Fitting a nanobody to a charged helix on a (2Fe-2S) ferredoxin domain

A surface crowded with lysine, arginine and glutamate is a difficult one to bind, because those side chains are comfortable in water and a partner must compensate for any solvation it removes. The site here, a largely helical face and adjoining loop of a (2Fe-2S) ferredoxin domain-containing protein from a Leptospiraceae bacterium, was such a surface. All structures and binding outcomes were computed, and none was measured.

Target: MENYYESHIFVCENQREPGKRISCGNQNSLEIRNYLKSEVKGRGLSKKIRINSSGCLDRCEEGPVLVAYPKGDWFCIHNLEEAERFLENYVYSENKESISNLELKKTRE

Starting nanobody: QVQLVESGGGLVQAGDSLRLSCAASGRTDSIGTMAWFRQAPGKEREFVAAILSFSGKTYYADSVRGRFTISKDNAKNTVNLRMNSLKSEDTAIYYCAADTFDSDGDGESPSGYDYWGQGTQVTVSS

In silico complex, binder last:
């Protein structure tokens, strides 16, 4: 058995007070997480794909961020149109190149 | 908390149309999906139709596709089911259901929904 979920996605929802370090929660990440979860559920894929909220993922300046396992791929998703493209091209299919503009570096180089 | 109240059921003849409504109240901003299920005597509750709050995408059971239309009035927090070309096989208690963004399960399963109305009877005579 490979993994408990085929795709496990963590959406940063960390929120800081105004004037502090930028945070994903202050960039509408809750709406992104809710959209992703609702769409996966509507498609009947909740046993294969898990969408969870997380605290800070230490990439807030590149936010709103999410990370997908088991591959460890990182994305910046700003709005529902980008969230839809993420689902269609990454989660539901193997077309990551079509959304490469949303992908963040996988390593700290 | 969310409360759901169905209305619009009744007795009609085969070939007729009927419109069901479901009014949601309470924490309606937390609703992710609203759906209709139905239960005929001696049968399990089965999926009829669903509508997603964000995208407005709709899903239908094969048995009703093309005949039933689900729609949502966001201003009134009301979901409607317009049922055309009714058949005797459509006779059932129709239930409105809602989940929240924290709910688990799939959208075509009763276990995917946390809130249910009391149901409204639809009877189609031949």
């Amino acid at each position: 058995m490979e993994n408990y979920y085929e795709s496990h996605i963590f959406v940063c929802e960390n929120q800081r007070e105004p004037g502090k370090r930028i945070s994903c929660g202050n960039q509408n990440s809750l709406e992104i997480r809710n959209y992703l979860k609702s769409e996966v559920k509507g498609r009947g894929l909740s046993k294969k794909i898990r969408i969870n909220s997380s605290g800070c993922l230490d990439r807030c300046e590149e936010g709103p961020v999410l990370v997908a396992y088991p591959k460890g791929d990182w994305f910046c998703i700003h709005n529902l149109e980008e969230a839809e493209r993420f689902l269609e091209n990454y989660v539901y299919s193997e077309n990551k190149e079509s959304i490469s503009n949303l992908e963040l570096k996988k390593t700290r180089e | 908390q969310v409360q759901l109240v169905e209305s619009g059921g009744g007795l009609v003849q085969a070939g007729d149309s009927l419109r069901l409504s479901c009014a949601a109240s309470g924490r309606t901003d937390s609703i992710g999906t609203m759906a209709w299920f139905r239960q005929a005597p001696g049968k399990e509750r089965e999926f009829v139709a669903a509508i997603l709050s964000f995208s407005g995408k709709t899903y239908y059971a094969d048995s009703v596709r093309g005949r039933f239309t689900i729609s949502k009035d966001n201003a009134k927090n009301t979901v409607n089911l317009r049922m055309n070309s009714l058949k005797s096989e459509d006779t059932a208690i129709y239930y409105c259901a809602a989940d929240t963004f924290d709910s688990d399960g799939d959208g075509e399963s009763p276990s995917g929904y946390d809130y249910w109305g009391q149901g409204t009877q639809v009877t189609v005579s031949s």

Numbering is sequential along each chain rather than by an antibody scheme. The nanobody's CDR2 lay against target Y35 and E39, while its acidic CDR3 faced K37, K41 and R50. Each round altered the baseline, the best design so far. Replaced residues always belong to the nanobody, and their contact partners to the target.

Round 1. D104→Y and G105→V changed an aspartate salt-bridged to K37 and R50 and a glycine whose backbone hydrogen-bonded to S46. Next to the baseline, the variant was predicted to bind far worse. No reliable pose emerged. Lost charge pairing and a stiffer loop were both plausible causes.

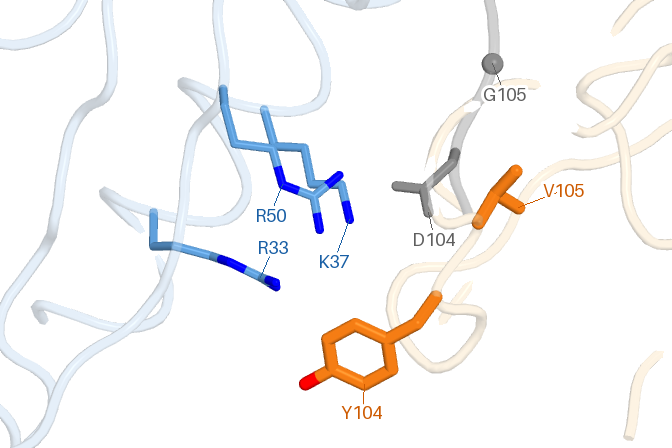
D104→Y and G105→V overlaid on the earlier pose near R33, K37 and R50, with old side chains gray, new ones orange and target residues blue. Only one of the repeated predictions is pictured each time, with dashes for its possible hydrogen bonds; only those that persist from model to model count as bonds in the text.

Round 2. S55→G removed a hydrogen bond to E39, while D99→E and G112→A altered residues that held K41 by a salt bridge and a backbone hydrogen bond, respectively. The modelled complex seemed far more loosely bound and could not be placed confidently. Glutamate kept the charge, so reach may have mattered, though either companion could have been responsible.

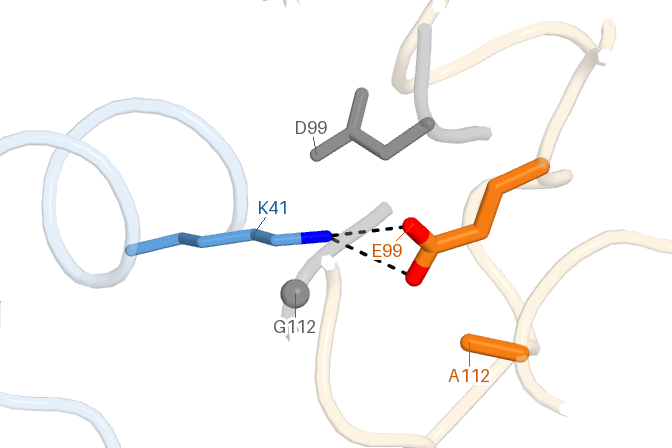
D99→E and G112→A beside target K41.

Round 3. Y59→N, D99→Y and D106→G replaced a ring lying on G42, the salt bridge to K41, and an aspartate hydrogen-bonded to S46. The result was much poorer predicted binding. The pose was uncertain, perhaps because separate anchors had gone at once.

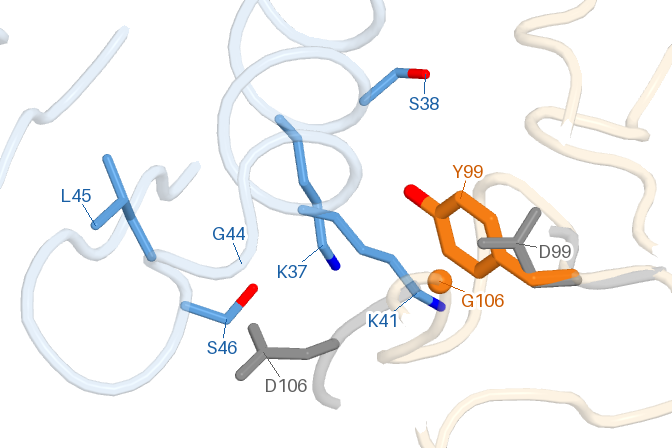
D106→G and D99→Y overlaid on the earlier pose near target K37, K41 and G44 to S46.

Round 4. G32→A enlarged a CDR1 residue grazing S38, F54→Y added a hydroxyl to the ring against E31, N34, Y35 and L80, and D99→L removed the charge facing K41. Predicted affinity fell sharply. No dependable arrangement was found, but leucine's inability to pair with lysine was a reasonable suspect.

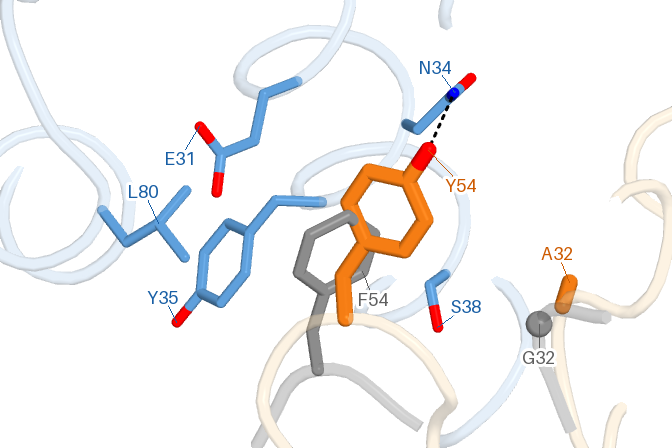
F54→Y and G32→A among target E31, N34, Y35, S38 and L80.

Round 5. F54→A stripped that ring away, D99→E lengthened the partner of K41, and D106→Q neutralized the residue against G44 and S46. The variant was predicted to bind much less well than the baseline. Its placement was unresolved, leaving the individual effects unknown.

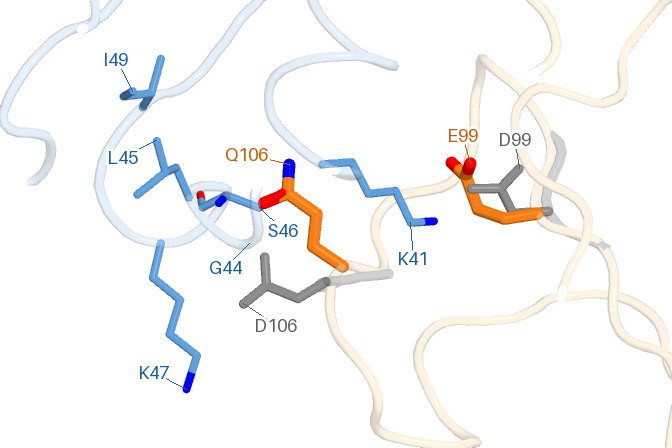
D106→Q and D99→E overlaid on the earlier pose near target K41 and G44 to K47.

Round 6. G32→K, F54→W and G112→A added bulk beside S38, Y35 and K41, respectively. The computed complex seemed far looser, with no trustworthy pose. Crowding was possible, and here an intact D99 had not been enough.

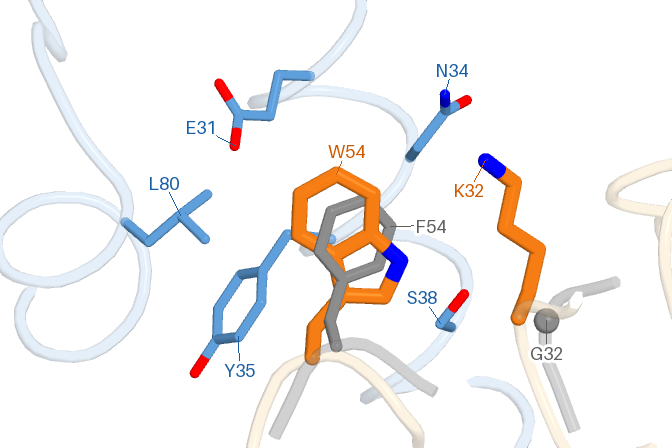
F54→W and G32→K among target E31, N34, Y35, S38 and L80.

Round 7. F54→L shrank the side chain against Y35, S55→L removed the hydrogen bond to E39, and D102→S gave up a salt bridge to R33. Predicted binding improved, and this became the baseline. L54 kept the ring's partners, L55 settled against Y35 and L80, the S102 backbone bonded to K37, and nanobody Y59 picked up E39. Extra nonpolar burial may have helped, although no replacement could be credited alone.

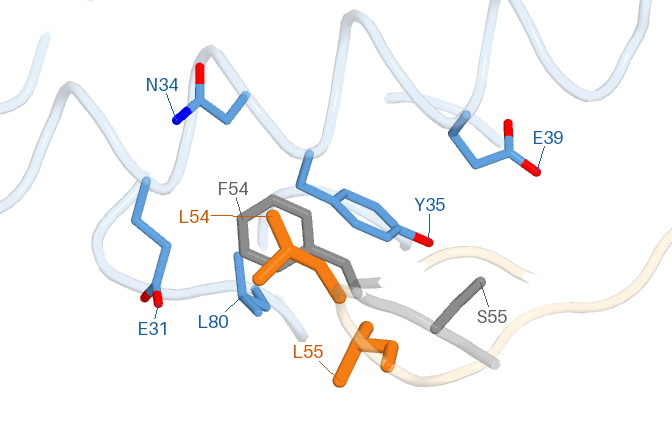
F54→L and S55→L near target E31, N34, Y35, E39 and L80.

Round 8. L55→D put charge against Y35 and L80, D104→G removed the bridges to K37 and R50, and E108→G trimmed a residue skimming G42. Expected affinity dropped steeply, and the model offered no convincing pose. As in round 1, a basic patch had lost its counter-charge, which probably contributed.

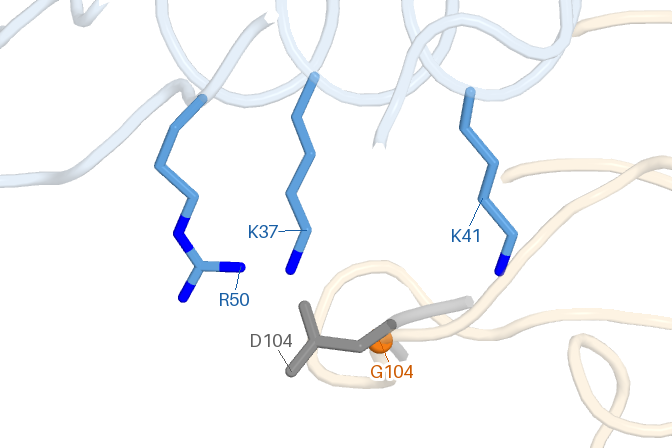
D104→G overlaid on the earlier pose near target K37, K41 and R50.

Round 9. G32→L enlarged the glycine near S38, and Y59→F removed the hydroxyl bonded to E39. Relative to the baseline, predicted binding was worse. L32 reached N34 and F59 stayed on G42 and R43, but the E39 bond vanished, along with CDR3 backbone bonds to R33, K41 and S46. New bonds from D106 to S46 apparently did not compensate.

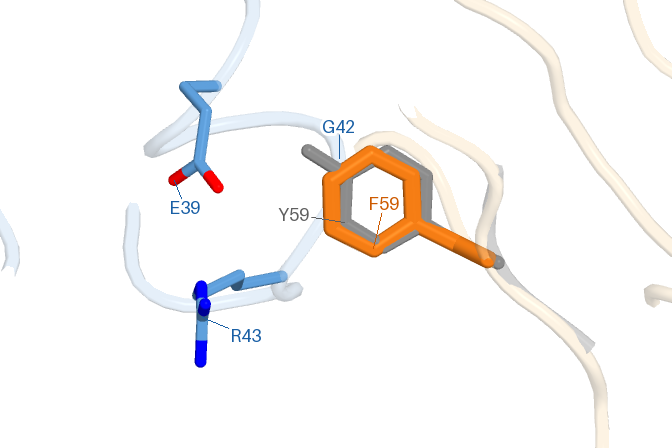
Y59→F beside target E39, G42 and R43.

Round 10. T33→I replaced a CDR1 threonine that only brushed S38, and L55→S restored serine where leucine had touched Y35 and L80. The modelled complex seemed more tightly bound, and both were carried forward. I33 lay against K41, S55 regained E39, D99 again packed against K41, and D106 bonded to the target backbone at L45 and S46. Isoleucine plausibly sheltered the lysine's hydrocarbon stem while aspartate met its charged tip.

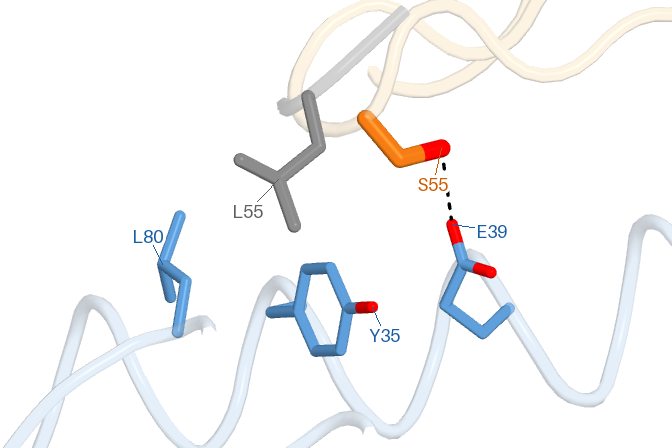
L55→S near target Y35, E39 and L80.

Round 11. L52→F enlarged a residue resting on E39, and G112→L changed a glycine whose backbone bonded to K41. The prediction was for poorer binding. F52 spread across S38, E39 and G42, and L112 touched K41 without the hydrogen bond. Nanobody I33 and Y59 lost their packing, suggesting that the added bulk displaced useful neighbors.

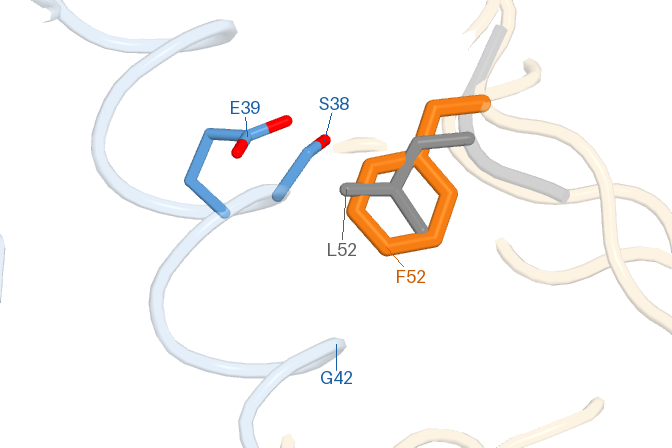
L52→F against target S38, E39 and G42.

Round 12. G32→N changed the glycine near S38, and S103→R a serine whose backbone bonded to K37. Computed affinity was reduced. N32 hydrogen-bonded to S38 and the R103 backbone turned to K41, but neighboring CDR3 backbone bonds to R33, K37 and K41 disappeared. Arginine may have been unwelcome on so basic a surface.

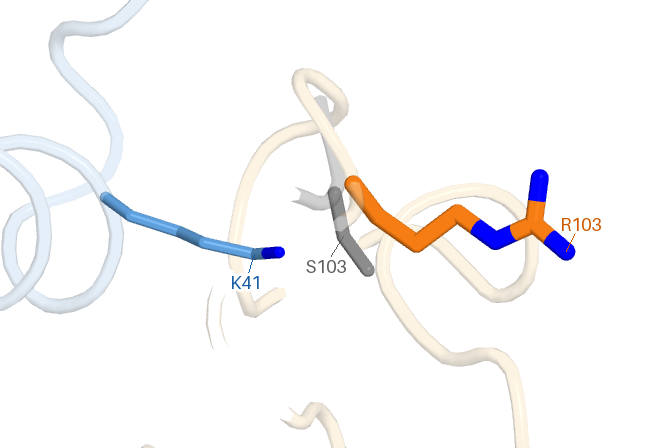
S103→R beside target K41.

Round 13. Y59→V removed the ring on G42 and R43, and F101→S replaced a residue that packed on N34 and bonded through its backbone to R33 and K37. Compared with the baseline, this variant was predicted to bind far worse. Its pose remained undefined, and either ring might have been supporting the interface or the loop itself.

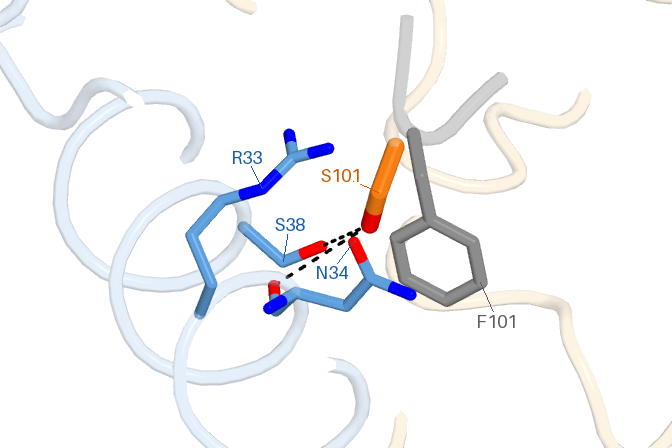
F101→S near target R33, N34 and S38.

Round 14. L54→F and S102→D restored the original residues at positions touching N34, Y35 and K37, while E108→D shortened one with no persistent contact. The modelled complex seemed about as tightly bound, so the baseline was retained. F54 recovered E31 and L80, D102 only grazed R33 and K37, and D108 stayed free. The variant differed from the start only at 33 and 108, which pointed to I33 as an important gain without isolating it.

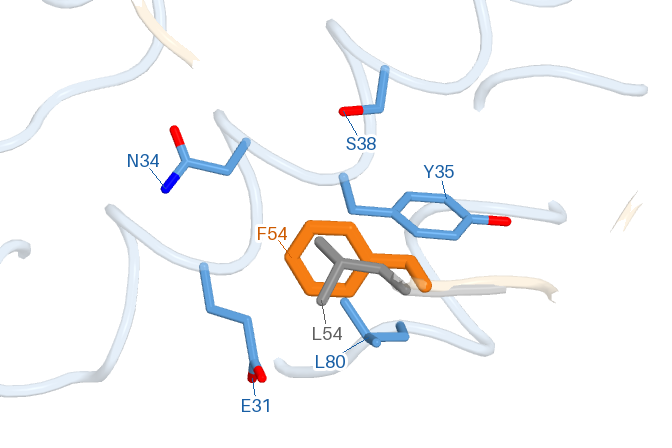
L54→F among target E31, N34, Y35, S38 and L80.

Round 15. L52→M and S55→D altered the residues that packed against and hydrogen-bonded to E39. Predicted binding came out poorer. M52 added S38, and D55 bonded to Y35 but sat close to E39, making repulsion between the carboxylates the likeliest explanation.

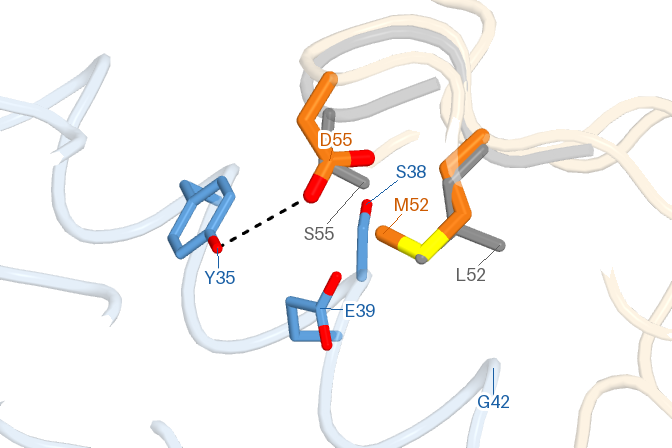
L52→M and S55→D near target Y35, S38, E39 and G42.

Round 16. D99→N neutralized the salt bridge to K41, and G107→E changed a glycine bonded to that lysine backbone to backbone. Predicted affinity was greatly reduced. N99 scarcely reached K41, E107 lay on G42 without the backbone bond, and nanobody S102 and S103 released K37. Asparagine's similar shape seemed insufficient, though losing the glycine could also have distorted the loop.

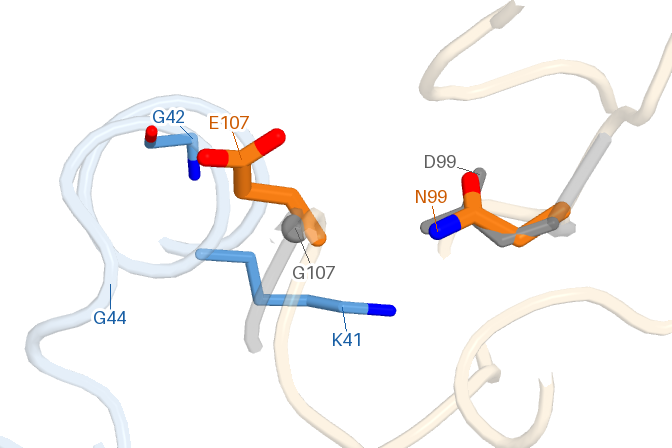
G107→E and D99→N near target K41, G42 and G44.

Round 17. Y59→N removed the ring over G42 and R43, while S102→Y and G112→D changed residues with backbone bonds to K37 and K41, respectively. The variant was expected to bind far worse than the baseline. Y102 packed on R33, but N59 hardly met G42, D112 had no lasting contact, and nanobody D104 and G107 lost their bonds to K41. Adding an acid near that lysine appeared to be no substitute for positioning it well.

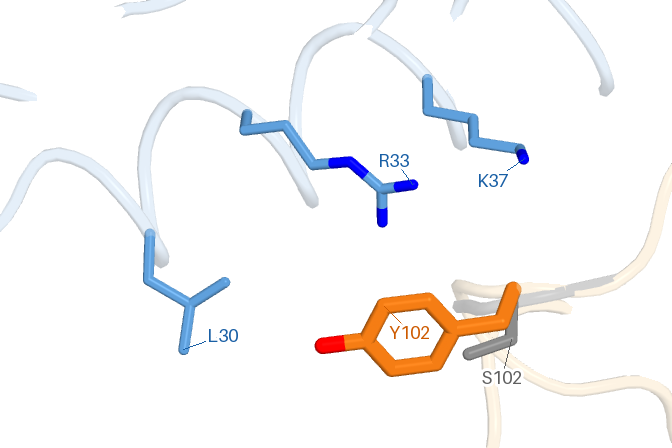
S102→Y near target L30, R33 and K37.

Round 18. F101→A cut back the ring on N34, S103→R changed a backbone partner of K37, and D104→Y replaced the acid bridging K37 and R50. The computed complex seemed much more loosely bound. A101 kept its predecessor's contacts, the R103 backbone added K41, and Y104 packed on K37 and R50 while bonding to target S46, I51 and N52. These neutral contacts probably could not replace the salt bridges, particularly with another positive charge next door.

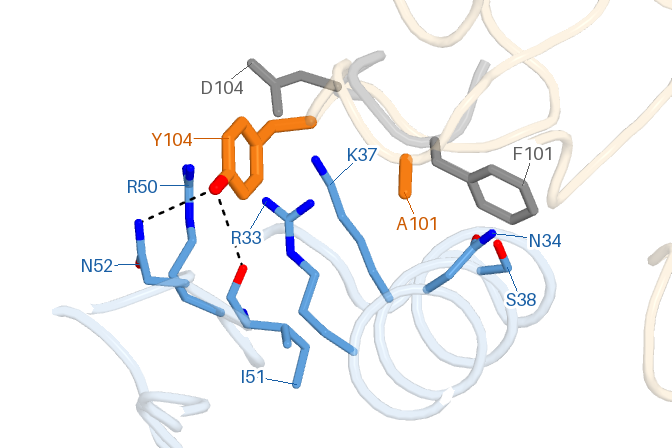
D104→Y and F101→A among target R33, N34, K37, R50, I51 and N52.

The best design was that of round 10, carrying T33→I, F54→L and D102→S. It was predicted to bind far better than the start, with moderate confidence in the modelled interface.

Final nanobody: QVQLVESGGGLVQAGDSLRLSCAASGRTDSIGIMAWFRQAPGKEREFVAAILSLSGKTYYADSVRGRFTISKDNAKNTVNLRMNSLKSEDTAIYYCAADTFSSDGDGESPSGYDYWGQGTQVTVSS

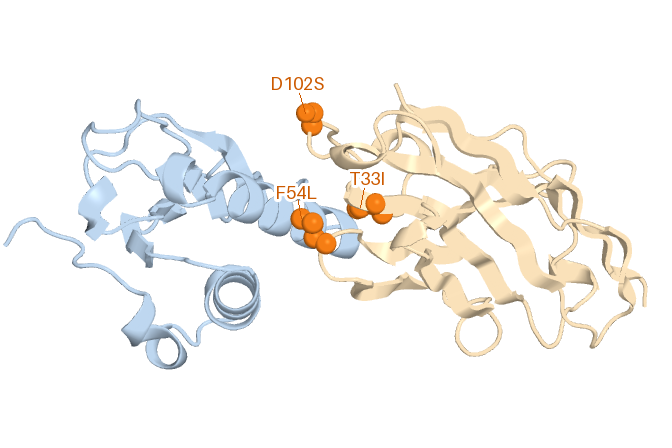
The final complex, with the target pale blue, the nanobody pale orange and side chains differing from the start as orange spheres.

The predictions favored a binder organized around target K41 and K37. That meant aspartate at 99 for K41, isoleucine at 33 against the same lysine, and aspartate at 104 for K37 and R50. They favored an undisturbed CDR3, with F101 on N34, D106 against the G44 to S46 loop, and glycines at 105, 107 and 112 making backbone hydrogen bonds. In CDR2, they favored leucine at 52 and serine at 55 against E39, K57 pairing with E39 and E84, tyrosine at 59 over G42 and R43, and either leucine or phenylalanine at 54 against Y35. Position 102 appeared to accept serine or aspartate.

The predictions disfavored replacing D99 or D104, putting an acid at 55 or arginine at 103, and giving side chains to the glycines at 32 and 112. Because replacements always came in groups, these preferences remained inferences, but added contacts repeatedly failed to raise predicted affinity when charge pairs or backbone bonds were lost in exchange.